User: How does a nanobody grip a site that combines a greasy helical face, an exposed strand edge and scattered charges? The protein is bacterial methylglyoxal synthase.

Target sequence: MKILIVTHDEVKPWQVKKLRRLFEPEEIKAVFSSSSSGVSTDIIEDQILQGGAVAFTHPDKDWLGVAVAVLNTAMSGKGMVLAFSGKKIIKITNGVISKH

Starting nanobody: QVQLVESGGGLVQAGGSLRLACIASGRTSSIAIMAWFRQAPGKEREFVAAIRWSDDKTYYGESVKGRFTISRDNAKNTVYLQMNRLKPEDTAVYFCAAFLRLGETEELLELEVFWGQGTQVTVSS

Modelled complex:
């Protein structure tokens, strides 16, 4: 799978190394999320719909982008959302819902 | 596996208030985050609000910030959405979502999202 990092500053080498070790991605790219305009929701949506991952370095600052990504995993059944929380990664996927 | 039941929807005049509730049952001890989403007719589902179970940190969508408040009760099985100063644009089906902890290591926390069936909110002008 491919990973798109959404970041507010320079992506740290340890972040890339951890993503490679945990997920063995085909490709890692990054886009900048500015405080004035955020990140394009189209970029997030396209990444999820292609079955890729979106990784937020600052999920609290990009909560709207996180929500768009989670919604698109639910609607498409594709992709995953990743978020850095200190040195830990939070992985969010849409569950298989078993109704009674 | 968790089951979510929303309630509290209905018809209200613009400027009015409603309080939605979402009651979780099943594997509720695994809940990490509870959230509200909404979907208006002919529109995509959008994020409304979320609360982190561990410390009650809250998050809001831009269109509802300052008007809606997410909270939970002391029993920790129910989340609420207080909706004030309602507008016709708030008309939608409101869905509760639960993010359940699947597993955790020192490096990775895995969450899985479960959805409720929704409750209708209609705001008349």

Advisor: It has to cover nonpolar side chains, satisfy backbone hydrogen bonds and accommodate the charges all at once. The starting design runs CDR3 along target residues K88 to G95 and sets framework and CDR2 residues against target W63, A67 and L71. Numbering is sequential along each chain, with no antibody scheme. Structures and binding outcomes alike are a model's in silico predictions, not measurements.

User: Binder Y59 in CDR2 hydrogen-bonds to target D60 and rests on W63, while L108 in CDR3 touches target I89. Does Y59M/L108Y compromise binding relative to the start?

Advisor: Yes, it is predicted to. M59 still meets target W63 but loses the hydrogen bond, and Y108 lies against target K91 instead of I89. Either change could be responsible. The start remains the running best.

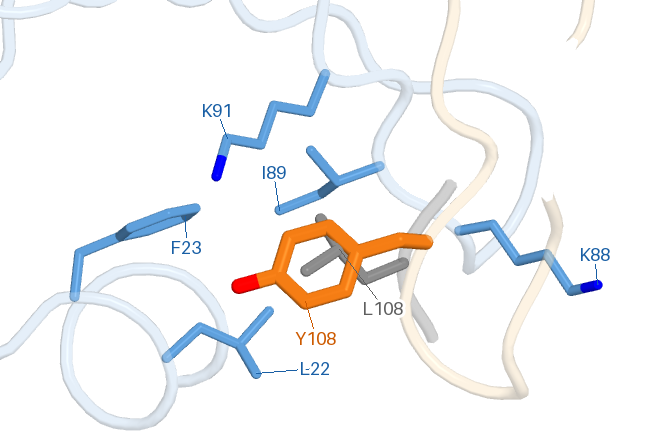
L108Y near target I89 and K91, with the old side chain gray, the new one orange and target residues blue. Each close-up shows one of several predicted models, with close polar atoms joined by dashes; the text goes by what most predictions agree on, which may be fewer bonds.

User: F99 in CDR3 sits against target V70 and I92. Is the F99R mutant a poorer binder than the running best?

Advisor: Yes, a far poorer one by prediction. The model cannot place it reliably, probably because a charge is costly to bury between two nonpolar side chains.

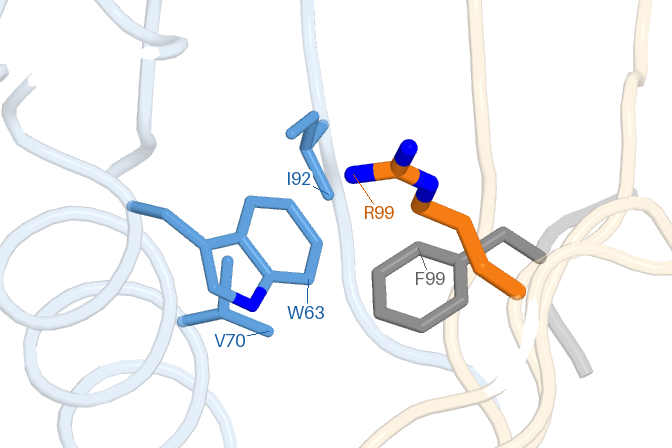
F99R with target W63, V70 and I92.

User: L111 in CDR3 contacts target I90 and I92, and its backbone pairs with target K91 and T93. Would the nanobody bind better or worse after L111Y?

Advisor: Neither, predicted binding is similar. Tyrosine keeps those contacts and adds a hydrogen bond to target T93, while binder F99 reaches target W63. There seems to be room for a ring, but no reward, so leucine stays.

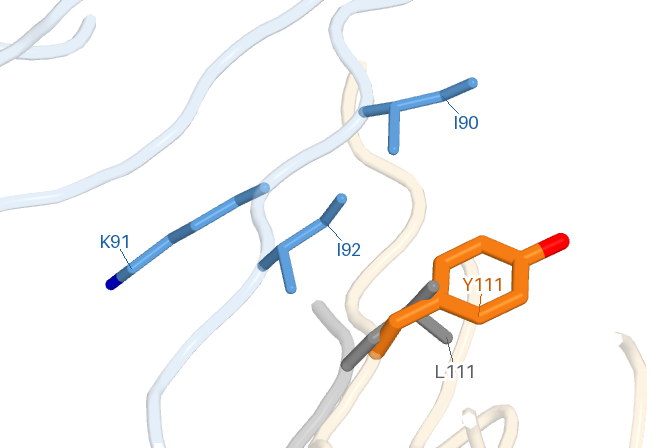
L111Y with target I90, K91 and I92.

User: F99I/L108A changes the residues touching target V70 and I92, and target I89, respectively. Does it compromise binding?

Advisor: Yes, severely in the prediction, and no dependable complex emerges. Both side chains shrink, which may cost nonpolar contact, but this mutant cannot apportion the blame.

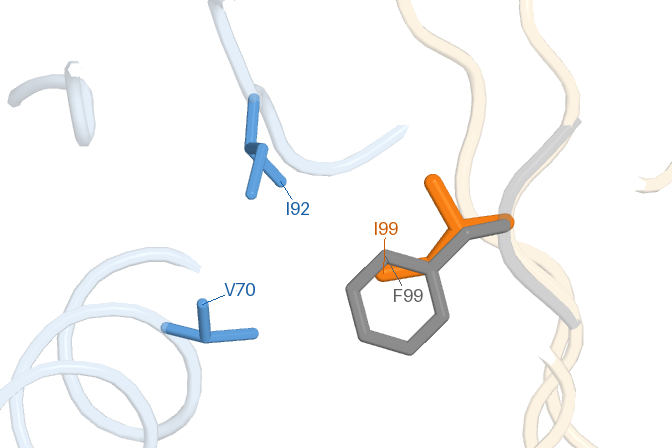
F99I laid onto the earlier design's pose, with target V70 and I92.

User: L111K replaces the leucine beside target I90 and I92. Is this mutant a poorer binder?

Advisor: Yes, it is predicted to be much poorer, with no trustworthy placement. Lysine would bring a positive charge next to two isoleucines and close to target K91, a likely reason for the loss.

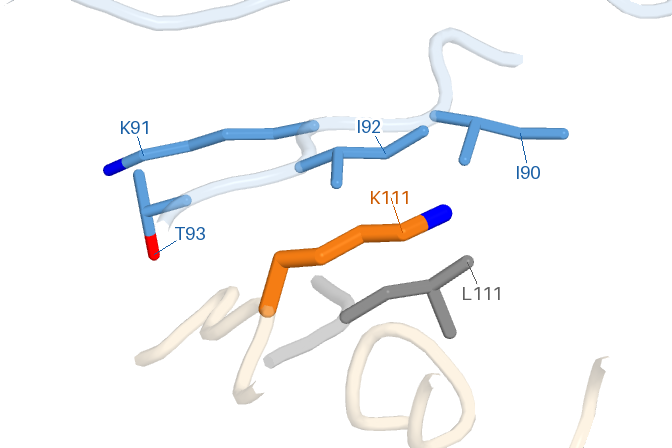
L111K laid onto the earlier design's pose, with target I90, K91, I92 and T93.

User: A50 in CDR2 touches target W63, and L111 touches target I90 and I92. Would binding be better or worse after A50G/L111M?

Advisor: Neither, it should be similar by prediction. G50 makes no lasting contact. M111 keeps target I90 and the backbone pairing, loses I92 and adds a hydrogen bond to T93. The lost packing appears dispensable, though the two mutations could offset each other. Neither is kept.

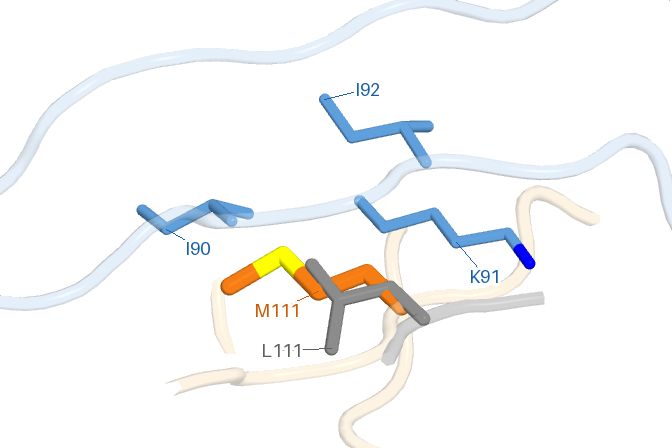
L111M with target I90, K91 and I92.

User: L108Q alone alters the residue lying on target I89. Does it compromise binding?

Advisor: Yes, the predicted loss is large. Glutamine lies against target K91 instead, as tyrosine did. Leucine's nonpolar fit to target I89 probably matters, which also agrees with the result for the alanine-containing mutant.

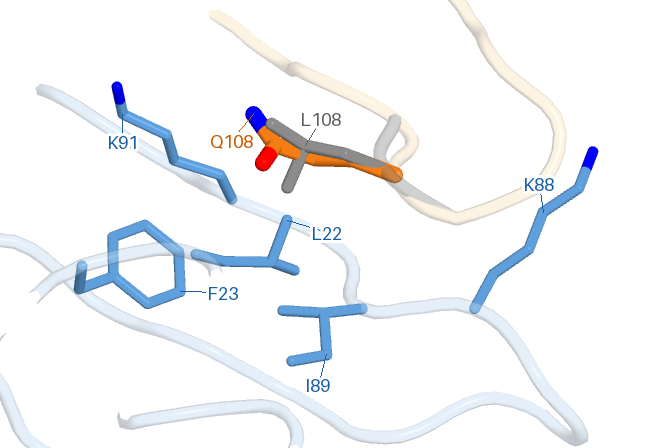
L108Q with target L22, F23, K88, I89 and K91.

User: E106 in CDR3 only grazes target K88. Is the E106R mutant a poorer binder?

Advisor: No, it is predicted to be equivalent. Arginine also just brushes that lysine, so the position is probably too loosely engaged for its charge to count. Glutamate stays.

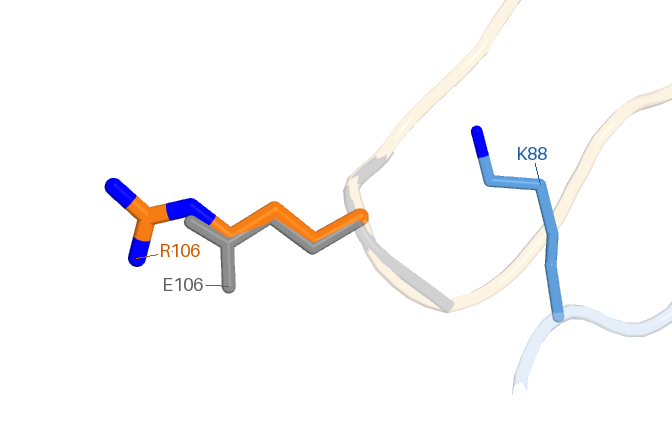
E106R with target K88.

User: L111N puts a small amide where leucine meets target I90 and I92. Would binding be better or worse?

Advisor: Neither, the prediction is about level. N111 loses both isoleucine contacts but keeps the backbone pairing. Binder E107 gains contact with target L22 and binder L109 with target K88, while binder E110 leaves target K91. Position 111 seems to depend more on its backbone than on side-chain packing, with several neutral residues tolerated. The running best is unchanged.

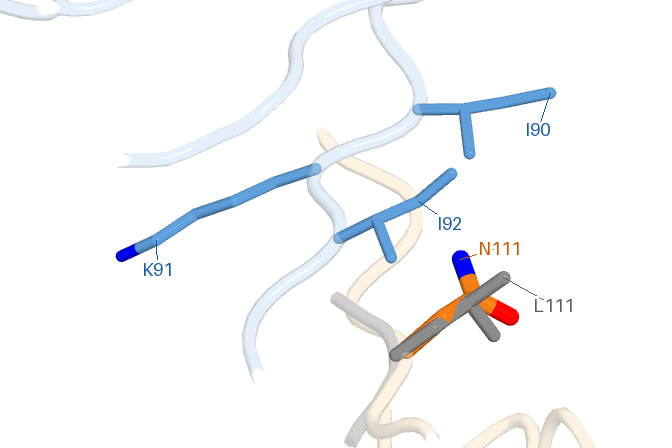
L111N with target I90, K91 and I92.

User: E110 in CDR3 rests against target K91, and neighboring L111 pairs with the target strand. Does E110L/L111P compromise binding?

Advisor: Yes, heavily according to the model, which finds no reliable docking. Proline lacks the amide hydrogen needed for strand pairing, a plausible cause, but removing the acid beside target K91 may contribute too.

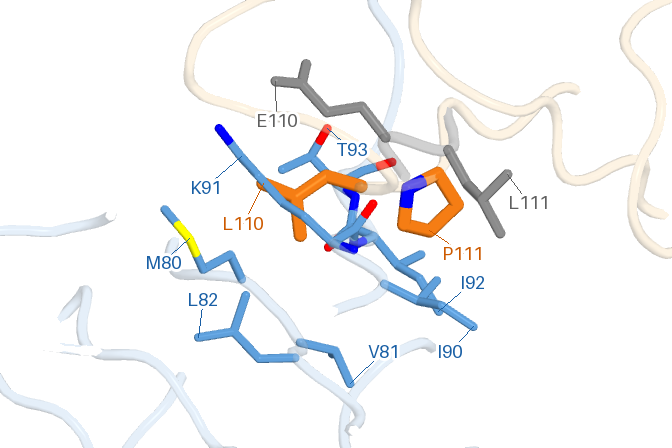
E110L/L111P laid onto the earlier design's pose, with target I90, K91, I92 and T93 among the residues drawn.

User: F99V replaces the ring on target V70 and I92. Is this mutant a poorer binder?

Advisor: No, it is an equivalent binder in the prediction. Valine has no persistent target contact, binder L111 gains a hydrogen bond to target T93, and binder E110 leaves target K91. The ring is evidently not essential in the model, though nothing favors replacing it, so it stays.

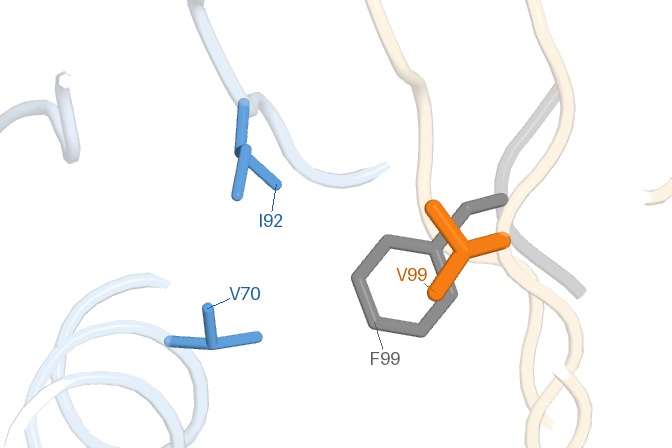
F99V with target V70 and I92.

User: In CDR3, E110 lies against target K91 and E112 against target G95. Would binding be better or worse after E110D/E112T?

Advisor: Better, the model predicts, and this becomes the running best. D110 forms a salt bridge with target K91, while T112 only skims target T93, N94 and G95. The shorter acid may position its charge more suitably, but neither mutation is tested alone, so the credit belongs to the pair.

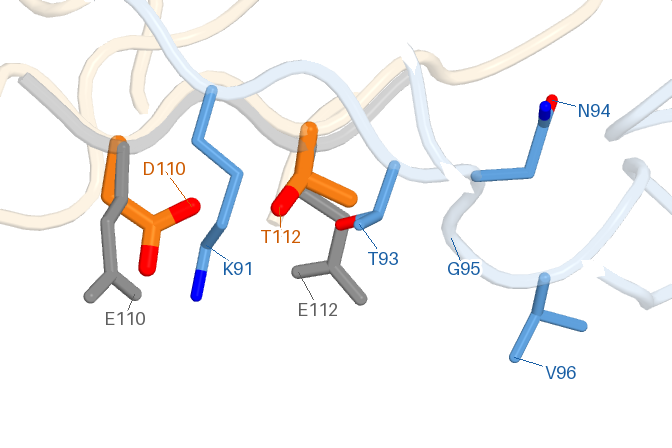
E110D/E112T with target K91, T93, N94, G95 and V96.

User: E106 skims target K88. E107, also in CDR3, forms a salt bridge with target R21 and pairs its backbone with target I89. Does E106R/E107T compromise binding relative to the new running best?

Advisor: Yes, the predicted drop is large, and the pose becomes uncertain. E106R alone was neutral on the earlier background, so suspicion falls on E107T, which removes the charge facing target R21.

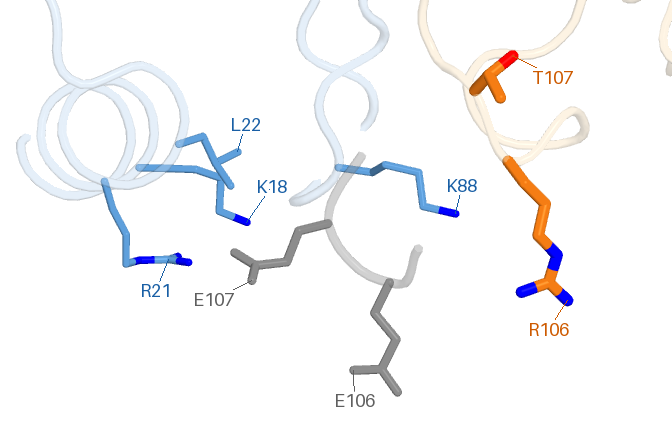
E106R/E107T laid onto the earlier design's pose, with target K18, R21, L22 and K88.

User: Now F99I comes alone, replacing the contact with target V70 and I92. Is this mutant a poorer binder?

Advisor: Yes, it is predicted to be poorer. Isoleucine holds no steady target contact. Binder T112 gains hydrogen bonds to the backbone of target T93 and G95, while binder W115 loses a backbone bond to target S98. Valine lost the same packing without penalty on the earlier background, so the contacts do not explain the difference.

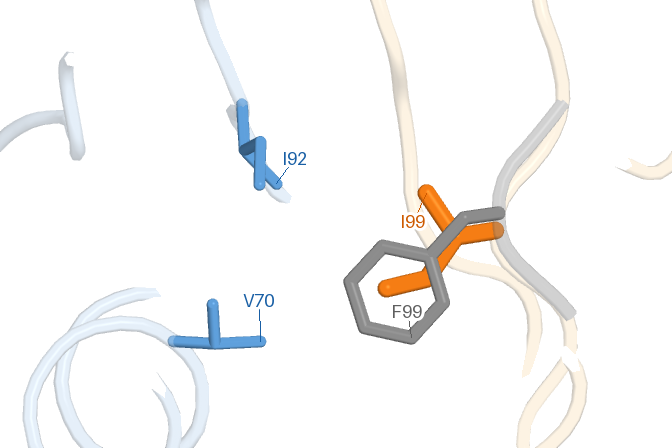
F99I with target V70 and I92.

User: L109 in CDR3 touches target I90 and pairs its backbone with target I89 and K91. Would binding be better or worse after L109I?

Advisor: Better, by prediction, so it joins E110D/E112T in the running best. Isoleucine preserves those interactions and also packs against target K88, although binder W115 loses its backbone bond to target S98. Beta-branched residues favor extended strands, which may help here along with the added contact.

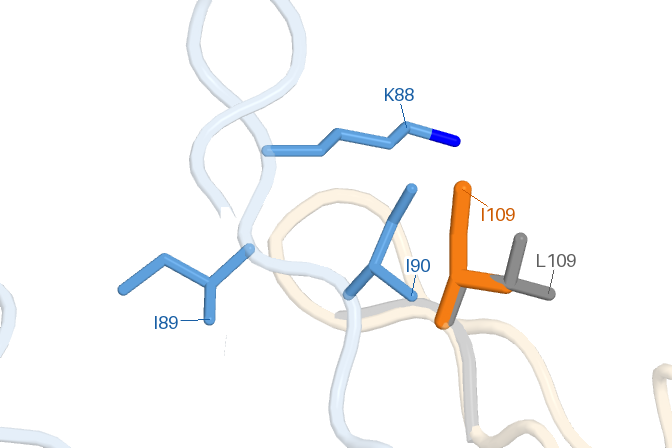
L109I with target K88, I89 and I90.

User: In this running best, Y59 hydrogen-bonds to target D60 and leans on both D60 and W63. Does Y59L compromise binding?

Advisor: Yes, predicted binding falls. Leucine keeps only target W63, and the salt bridge from binder R52 to target D60 also disappears. The tyrosine hydroxyl may help organize the polar contacts around that aspartate.

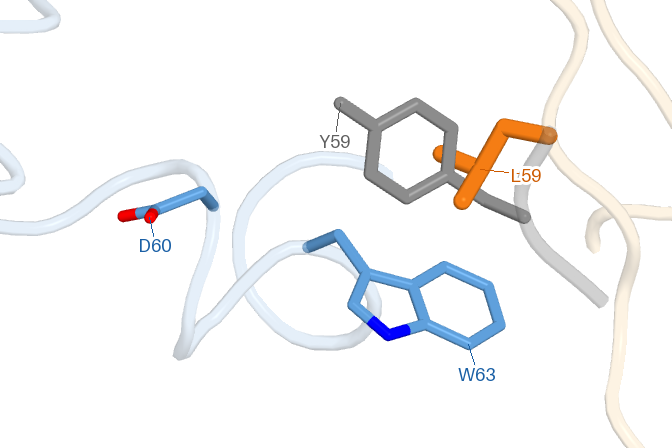
Y59L with target D60 and W63.

User: Y59E replaces that same contact with target D60 and W63. Is this mutant a poorer binder?

Advisor: Yes, a poorer one in the model. Glutamate still touches target W63, but the hydrogen bond and binder R52's salt bridge are gone. Repulsion from target D60 is possible, yet neutral leucine also falls short, so losing tyrosine's bond is the simpler inference.

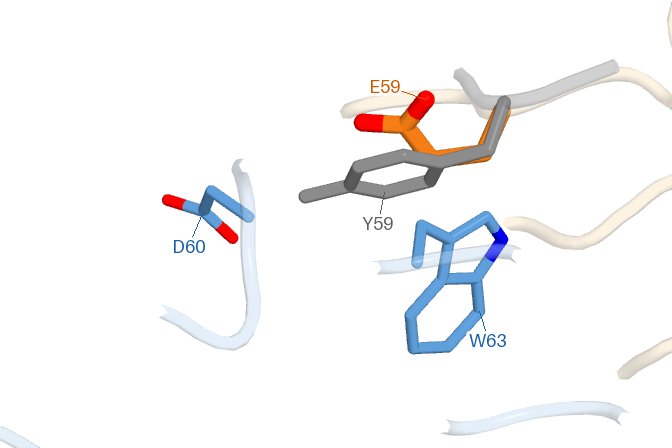
Y59E with target D60 and W63.

User: E107 bridges to target R21 and pairs with the backbone of target I89. Would binding be better or worse after E107R?

Advisor: Much worse, the model predicts, with no credible pose. Arginine would replace attraction to target R21 with repulsion. Together with the threonine-containing mutant, this suggests the position needs its negative charge.

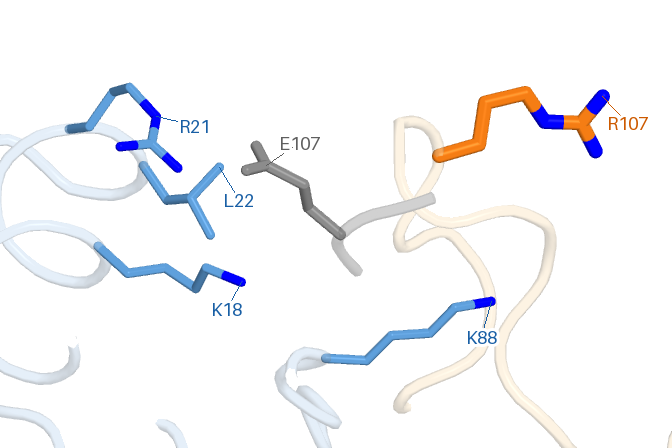
E107R laid onto the earlier design's pose, with target K18, R21, L22 and K88.

User: Which design comes out best overall?

Advisor: The one carrying L109I/E110D/E112T. It is predicted to bind far better than the start, with a confidently modelled interface.

Final sequence: QVQLVESGGGLVQAGGSLRLACIASGRTSSIAIMAWFRQAPGKEREFVAAIRWSDDKTYYGESVKGRFTISRDNAKNTVYLQMNRLKPEDTAVYFCAAFLRLGETEELIDLTVFWGQGTQVTVSS

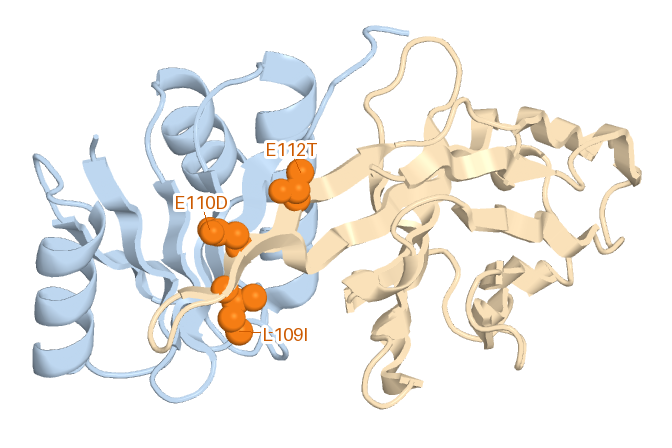
The whole final complex, with the target pale blue, the binder pale orange and side chains that differ from the start as orange spheres.

User: What does this target want from a binder?

Advisor: The predictions favor an extended CDR3 whose residues 107, 109, 111 and 113 pair by their backbones with target I89, K91, T93 and G95. Along it, they favor leucine at 108 against target I89, isoleucine at 109 against target K88 and I90, and an acid at 107 for target R21. Aspartate at 110, facing target K91, is favored together with threonine at 112. In CDR2, tyrosine at 59 serves both target D60 and W63.

Binder F37, R45, F47 and W115 cover the target's helical face, and binder E104 bridges to target K88, but these go untested. Position 106 tolerates charge reversal, and 111 accepts several neutral side chains. Phenylalanine is the safest choice at 99, though valine matches it on the starting background.

The predictions argue against positive charge at binder positions 99, 107 and 111, against giving up L108 or Y59, and, less certainly, against proline within the paired strand.